# Reading a nanobody interface with UPF0122 protein JFY71_08260

The nanobody covers a mostly helical surface of JFY71_08260, a UPF0122 protein from Bacillota, where charged side chains lie among leucines and aromatic rings. All structures and outcomes here are computed predictions, and real binding may differ.

Target: MEKLVEVAILFDYYGELLSKKQFKMVDEYYNEDLSLTEIAELNNISKQAVSENLKRAINKLYSFEKKLNLINKGYNASKLLKKIKEDLNNLALKYSFSEEIIYKDIIFEIDKFLDENAGDNYL

Starting nanobody: QLQLVESGGGLVQAGGSLRLSCTASGSTYGMGWFRQGPGKEREFVAVIFSPFGITYYVDSVKGRFTISRDNAKNTLYLQMNSLKSEDTAVYYCAARLRLQRGMDYWGKGTRVTVSS

Predicted starting complex, target first:
């Protein structure tokens, strides 16, 4: 269960860096919810070969995060921006500038980032 | 809608060099180069991610290719040195607008032919 979610997140970030064959097989298993047997039939290979190919592809996904760190950096950036947003809101209340266009623009840009990168960071 | 325009492809002798360019019409979180050789599937070549300029390369091009970006020009580069015949391909520029999604936008490609 937790591993399944981790792989789905990794695939969202790094799937395009896989070979087309690896991408398709991971997509079949994790997004289309096909069984190993169904994937084996679709690809005309053994169930064991499917399992081995998925393991290699998943290991490659983890290696991308180890080298590129995009998921961890995204999580840390979101955490920091939530804190900055909270502190800015407190300042806007204290000094009565909640209606300033610059304040609203800053909040809008923070919210846009948080919404666009709202993936959960379970890694 | 983000637009990507590649240039710089051409014919080059083995051992030679070529620089590809890709101009983006807007901001991106990541950009990269992919290639598709004759009769082959498209494959990843190199990526660069904002804002820290973190790069990653497929093993077959490490030490020979350098990806870089000029933020002022919104232009991605691929410097290709020590070219080999197996580098012959159509090279595609790609971009993503989010950290957690794959490449959303693709250029039309520029052809690179490496002759012996």
């Amino acid at each position: 269960m937790e591993k399944l979610v981790e792989v789905a997140i990794l695939f969202d970030y790094y799937g395009e860096l896989l070979s087309k064959k690896q991408f398709k097989m991971v997509d079949e298993y994790y997004n289309e919810d096909l069984s190993l047997t169904e994937i084996a039939e679709l690809n005309n290979i053994s169930k064991q070969a499917v399992s081995e190919n998925l393991k290699r592809a998943i290991n490659k996904l983890y290696s991308f995060e180890k080298k590129l760190n995009l998921i961890n950096k995204g999580y840390n950036a979101s955490k920091l921006l939530k804190k900055i947003k909270e502190d800015l809101n407190n300042l806007a209340l204290k000094y009565s500038f909640s209606e300033e266009i610059i304040y609203k623009d800053i909040i809008f840009e923070i919210d846009k980032f948080l919404d666009e990168n709202a993936g959960d960071n379970y890694l | 809608q983000l637009q990507l325009v590649e240039s710089g492809g051409g014919l080059v002798q083995a051992g030679g060099s070529l620089r590809l360019s890709c101009t983006a019409s807007g901001s991106t979180y990541g950009m990269g180069w992919f290639r598709q050789g004759p009769g082959k599937e498209r494959e990843f070549v190199a990526v660069i991610f904002s804002p820290f300029g973190i790069t990653y390369y497929v093993d077959s091009v490490k030490g020979r290719f350098t990806i870089s970006r000029d933020n002022a020009k919104n232009t991605l580069y691929l410097q290709m040195n020590s070219l080999k015949s197996e580098d012959t391909a159509v090279y595609y520029c790609a971009a993503r607008l989010r950290l957690q999604r794959g490449m959303d936008y693709w250029g039309k490609g520029t052809r690179v032919t490496v002759s012996s």

Numbering is sequential along each chain, with no antibody scheme. Residues are the nanobody's unless marked as the target's. Each candidate is built on and compared with the template, the best design so far.

## F49->Y and L97->D

What do an added hydroxyl and an acid bring?

Result: Predicted affinity is higher, and both swaps enter the template. F49 rests against target L68 and L70; tyrosine keeps the latter contact and hydrogen-bonds to target E16. Position 97 only grazes target E116 either way. Neither swap is tested alone.

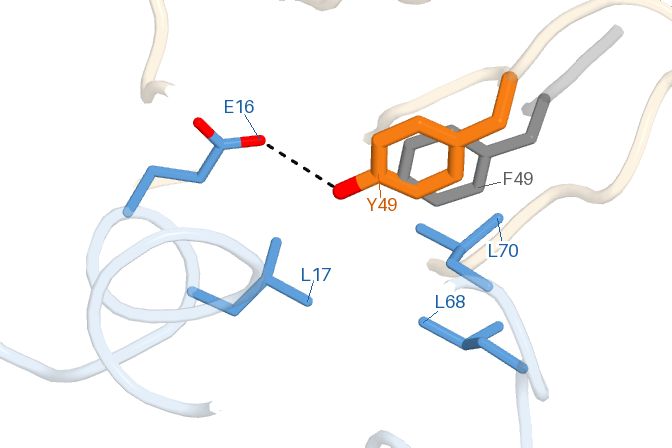
F49->Y near target E16 and L70, with the old side chain gray, the new one orange and target residues blue. In every panel, a dashed line is a polar contact in that particular model; the text goes by what most predictions agree on, which may be fewer bonds.

## Y56->R and M103->L

Can arginine replace a ring while leucine replaces methionine?

Result: The candidate scores far below the template. No reliable complex emerges, so the fate of the Y56 contacts with target F64, K67 and L68, and of the M103 contact with target E16, is unknown.

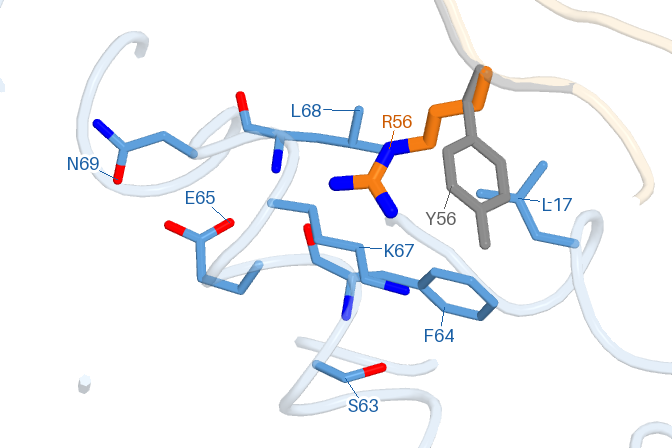
Y56->R overlaid on the template's pose, near target F64, K67 and L68.

## I54->V and D97->L

What if position 54 shrinks and leucine returns to 97?

Result: Predicted affinity is lower. Valine retains target L68 but loses target K73, while L97 finds no lasting partner. Elsewhere, K62 approaches target K67, possibly adding repulsion.

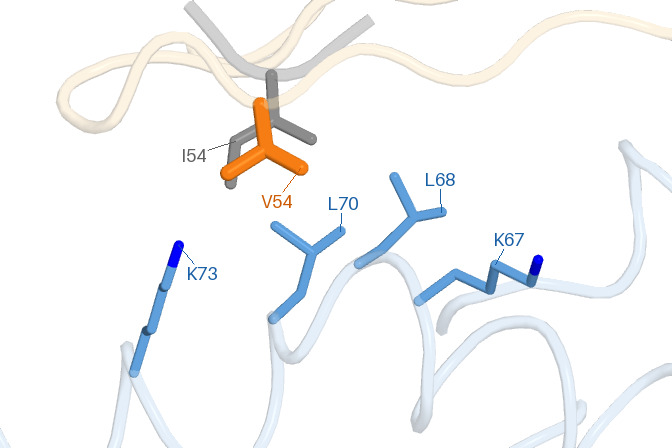
I54->V beside target L68 and K73.

## Y56->A

Does the ring at 56 matter?

Result: Alanine is expected to reduce affinity. Of target F64, K67 and L68, it reaches only the leucine, suggesting that a methyl group covers this largely nonpolar patch too sparsely.

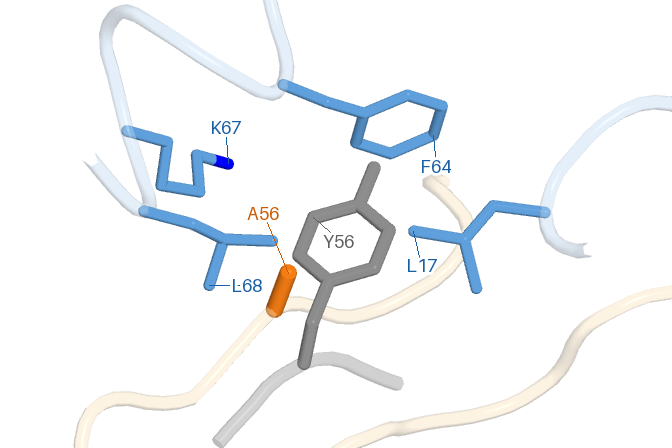
Y56->A facing target F64, K67 and L68.

## G102->R

Is there room for a long, positive side chain?

Result: This candidate scores above the template and replaces it. Glycine merely brushes target D12 and E16. Arginine forms a salt bridge and a backbone hydrogen bond with target D12, bonds to the backbone of target F11, and lies against target F11, G15 and F23. Both reach and charge plausibly help.

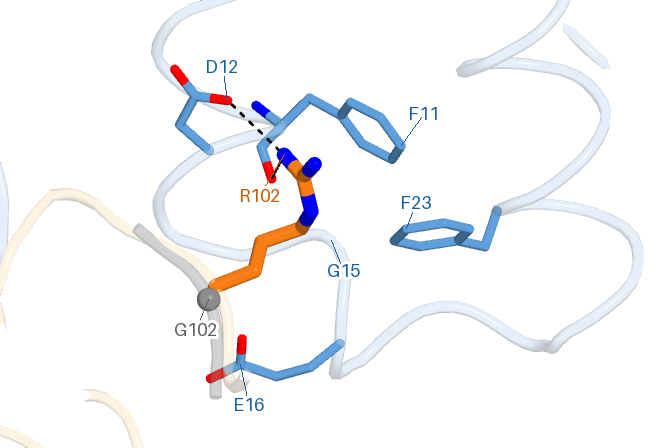
G102->R among target F11, D12 and F23.

## Y49->I and R102->M

Can nonpolar chains serve at both positions?

Result: Predicted affinity is much lower, and the nanobody cannot be placed confidently. Neither replacement can reproduce the side-chain bonds from Y49 to target E16 or from R102 to target D12, a possible explanation.

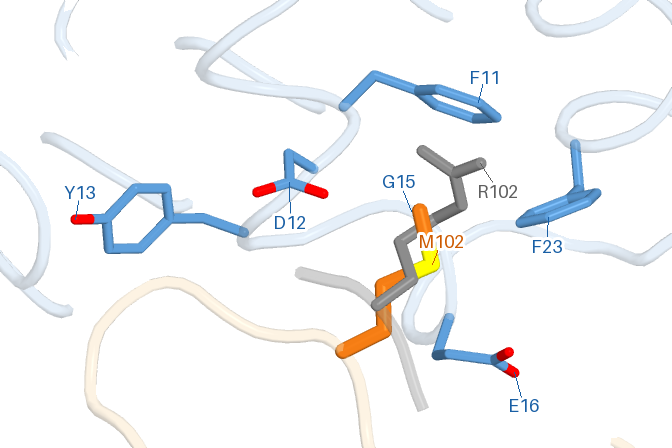
R102->M near target F11, D12 and F23.

## R101->K and R102->K

Is lysine interchangeable with arginine here?

Result: Predicted affinity is essentially unchanged, and the template stays. Position 101 still skims target D12. K102 keeps the backbone bond to that residue but loses arginine's other contacts, so positive charge nearby may suffice.

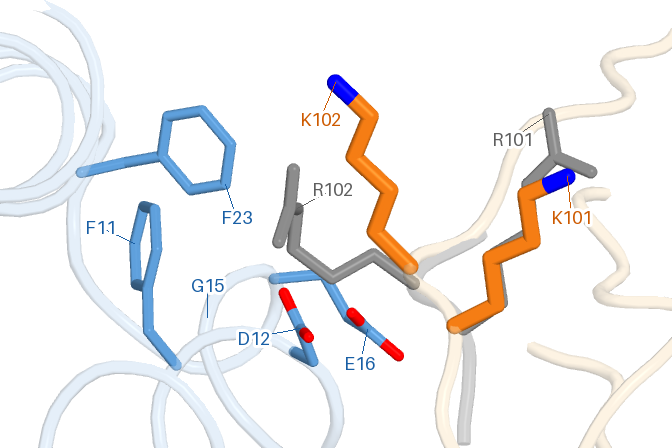
R101->K and R102->K around target D12 and E16.

## Y29->V and Y49->F

What happens when two tyrosines give way to nonpolar residues?

Result: The pair is expected to enhance affinity and is carried forward. V29 still touches target E116 and F49 target L70, though both tyrosine hydrogen bonds disappear. The gain may arise elsewhere: R98 adds a salt bridge to target D115, and L99 a backbone bond to target E116.

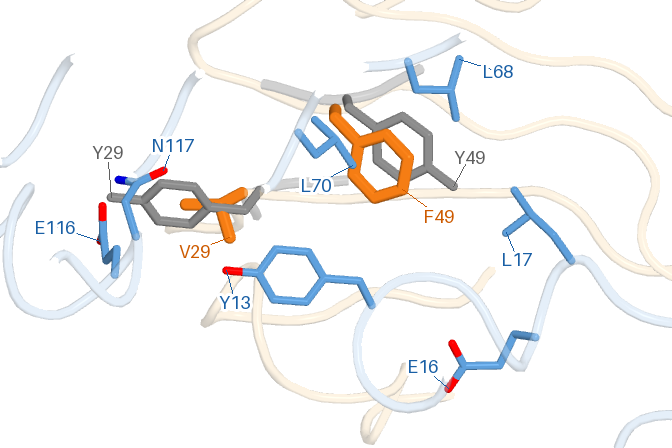
Y29->V and Y49->F with target E16, L70 and E116.

## L99->G and M103->Y

How does the long binding loop respond to losing one side chain and enlarging another?

Result: Predicted affinity is far lower. Glycine gives up leucine's packing against target Y13 and N117 and its backbone bond to target E116. Y103 touches target E16 but loses methionine's backbone bond there. Either loss could matter.

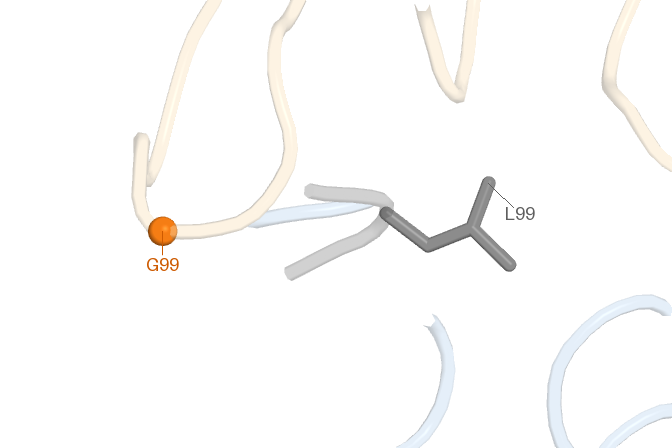
L99->G, with the old binder overlaid on the new pose.

## I54->V and M103->F

Do changes of size matter when both residues stay hydrophobic?

Result: The candidate scores far below the template. V54 still meets target L68 and L70, and F103 still meets target E16, so their own contacts do not explain it. Target E16 does lose its packing with nanobody F34 and its salt bridge with nanobody R96, hinting at an indirect cost.

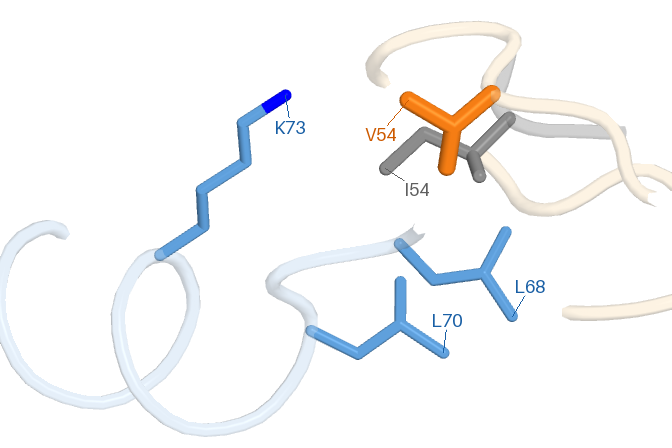
I54->V alongside target L68 and L70.

## F49->I and F52->M

Can other hydrophobic residues stand in for two phenylalanines?

Result: The swaps are expected to reduce affinity sharply, leaving no dependable pose. In the template, F49 covers target L70, and F52 covers target K73 and G74. A flat ring may matter at either site.

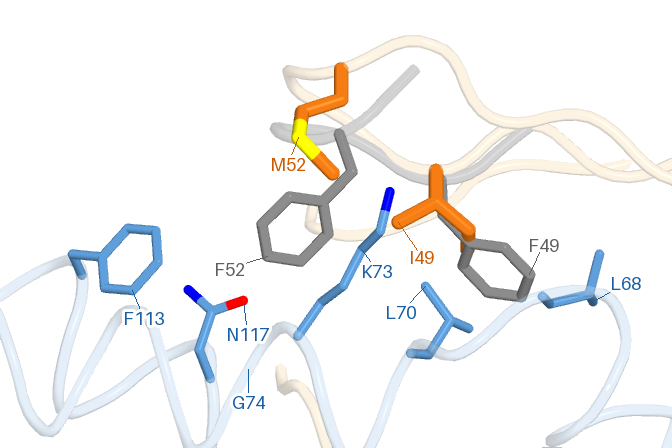
F49->I and F52->M overlaid on the template's pose, near target L70, K73 and G74.

## R98->K and R101->G

What follows from replacing two loop arginines?

Result: Predicted affinity is higher, making this the new template. K98 keeps the salt bridge to target D115 and adds a hydrogen bond to its backbone. Where R101 hardly meets target D12, glycine bonds to it backbone to backbone, and Q100 engages it too. Glycine's flexibility may help, though the swaps cannot be separated.

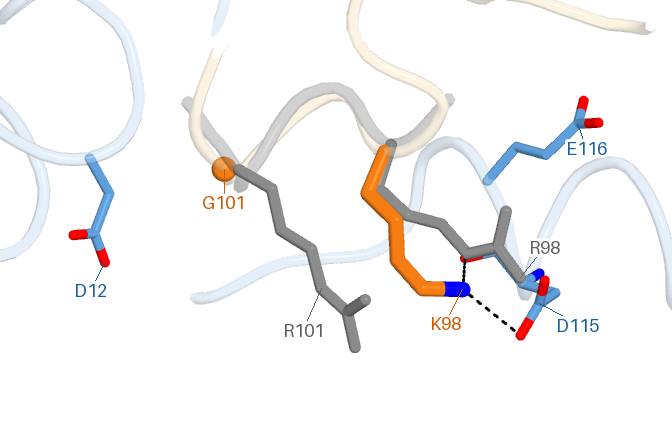
R98->K and R101->G with target D12 and D115.

## S27->R and Y56->R

Would arginines suit two other sites?

Result: This candidate scores far below the template, with no trustworthy pose. S27 hydrogen-bonds to target K112 and E116, and Y56 sits against target L17, F64 and L68. Both sites have a target lysine nearby that could repel arginine.

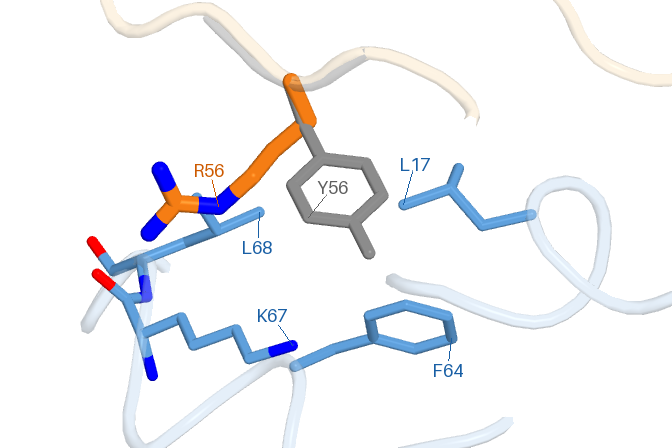
Y56->R overlaid on the template's pose, beside target L17, F64, K67 and L68.

## Y56->W and R102->E

What about a larger ring combined with a charge reversal?

Result: Predicted affinity is much lower. Tryptophan keeps tyrosine's partners and adds target K67. Glutamate loses arginine's hold on target F11, D12 and F23, retaining only target E16. An acid among acids seems the likelier cause, though it is not isolated.

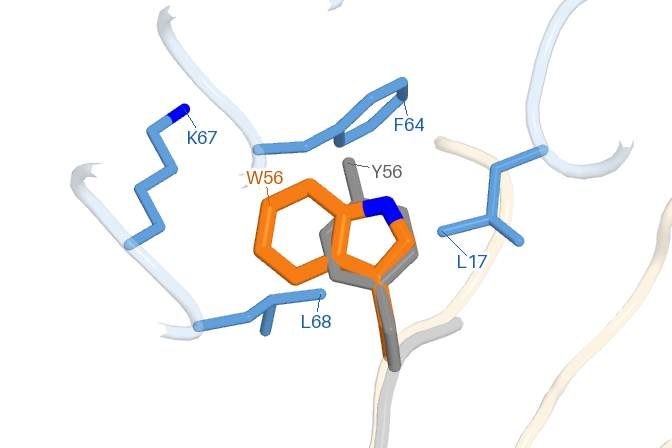
Y56->W against target L17, F64, K67 and L68.

## Q100->V and G101->V

Can the loop take two branched side chains?

Result: The pair is expected to reduce affinity greatly. V100 still touches target Y13 but loses glutamine's hydrogen bonds to target D12 and D120. The backbone bond at 101 moves from target D12 to target Y13, suggesting a shifted loop.

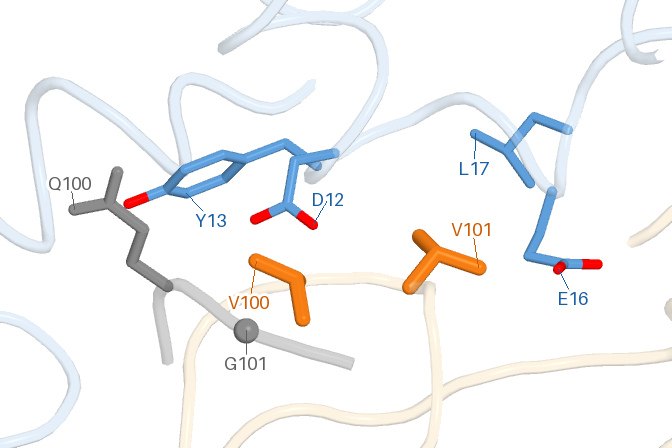
Q100->V and G101->V near target D12 and Y13, with the old binder overlaid on the new pose.

## K98->D

Does the sign of the charge at 98 matter?

Result: Predicted affinity is far lower, and the complex becomes uncertain. Lysine pairs with target D115, which aspartate would probably repel.

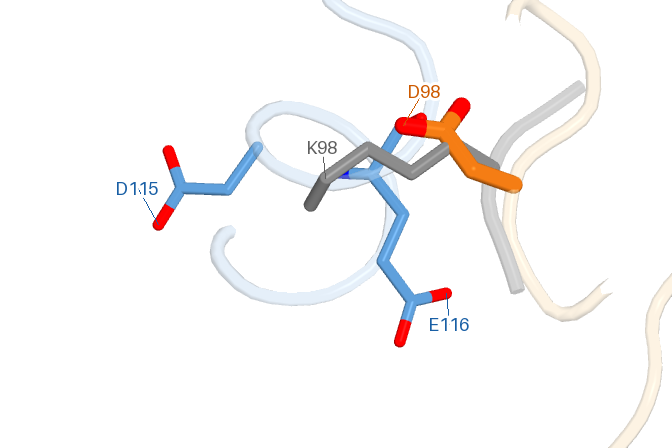
K98->D beside target D115 and E116.

## S50->Q and Y56->P

How do a longer polar chain and a proline fare?

Result: The candidate scores about level with the template, which stays. Neither residue at 50 holds a target contact. Proline loses target F64 but keeps target L17 and L68, while F49 and F52 gain packing. An aromatic ring at 56 appears dispensable in this setting.

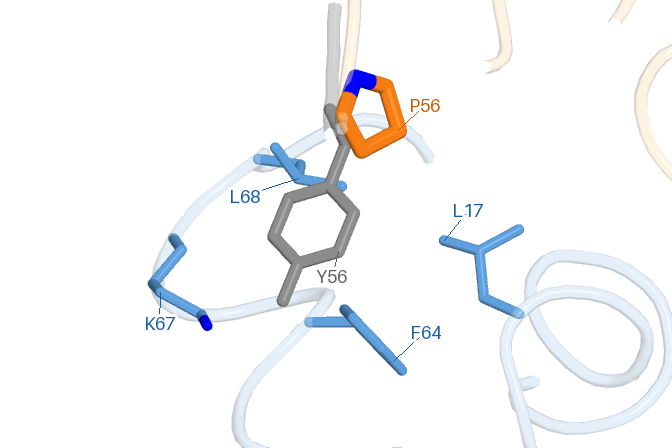
Y56->P near target L17, F64 and L68.

## V29->T and F49->E

Can two nonpolar contacts turn polar?

Result: Predicted affinity is much lower, with no convincing placement. V29 lies against target E116 and F49 against target L70. Threonine resembles valine in shape, so a charge beside the target leucine is the likelier, though unproven, problem.

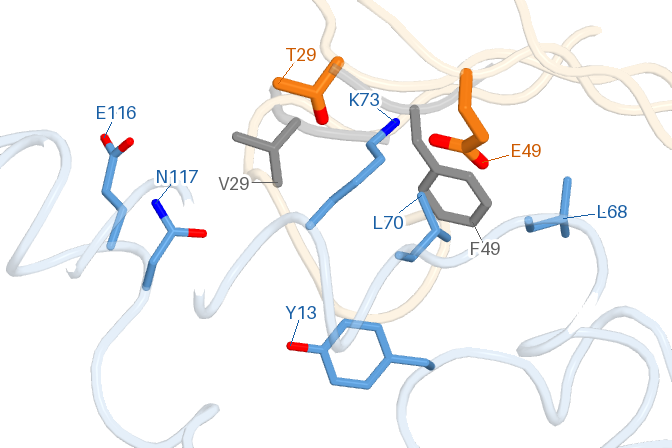
V29->T and F49->E with target L70 and E116.

## The overall best design

The candidate that adds R98->K and R101->G is the overall best and scores far above the start. It also carries Y29->V, L97->D and G102->R, with phenylalanine restored at 49.

Final nanobody: QLQLVESGGGLVQAGGSLRLSCTASGSTVGMGWFRQGPGKEREFVAVIFSPFGITYYVDSVKGRFTISRDNAKNTLYLQMNSLKSEDTAVYYCAARDKLQGRMDYWGKGTRVTVSS

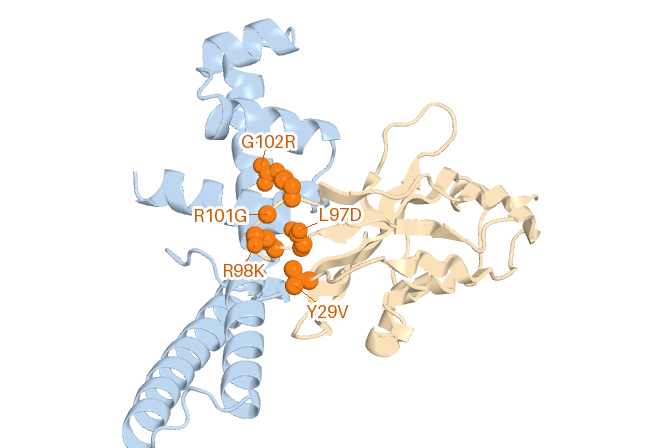
The final complex, with the target pale blue, the nanobody pale orange and side chains that differ from the start as orange spheres.

## What does this target want?

The predictions favor a loop that complements the target's acids: R96 at target E16, lysine at 98 for target D115, and arginine or lysine at 102 near target D12. Between them, they favor hydrophobic L99 against target Y13, hydrogen-bonding Q100 and flexible G101, with M103 following. Most of these preferences rest on paired swaps, and that for R96 on contacts alone.

Across target L17, F64, L68, L70 and G74, they favor hydrophobic cover: aromatic rings at 49 and 52, isoleucine at 54, and tyrosine or possibly proline at 56.

Single swaps argue against aspartate at 98 and alanine at 56. Paired swaps, less conclusively, argue against acids at 49 and 102, arginine at 56, valines at 100 and 101, and aromatic bulk at 103.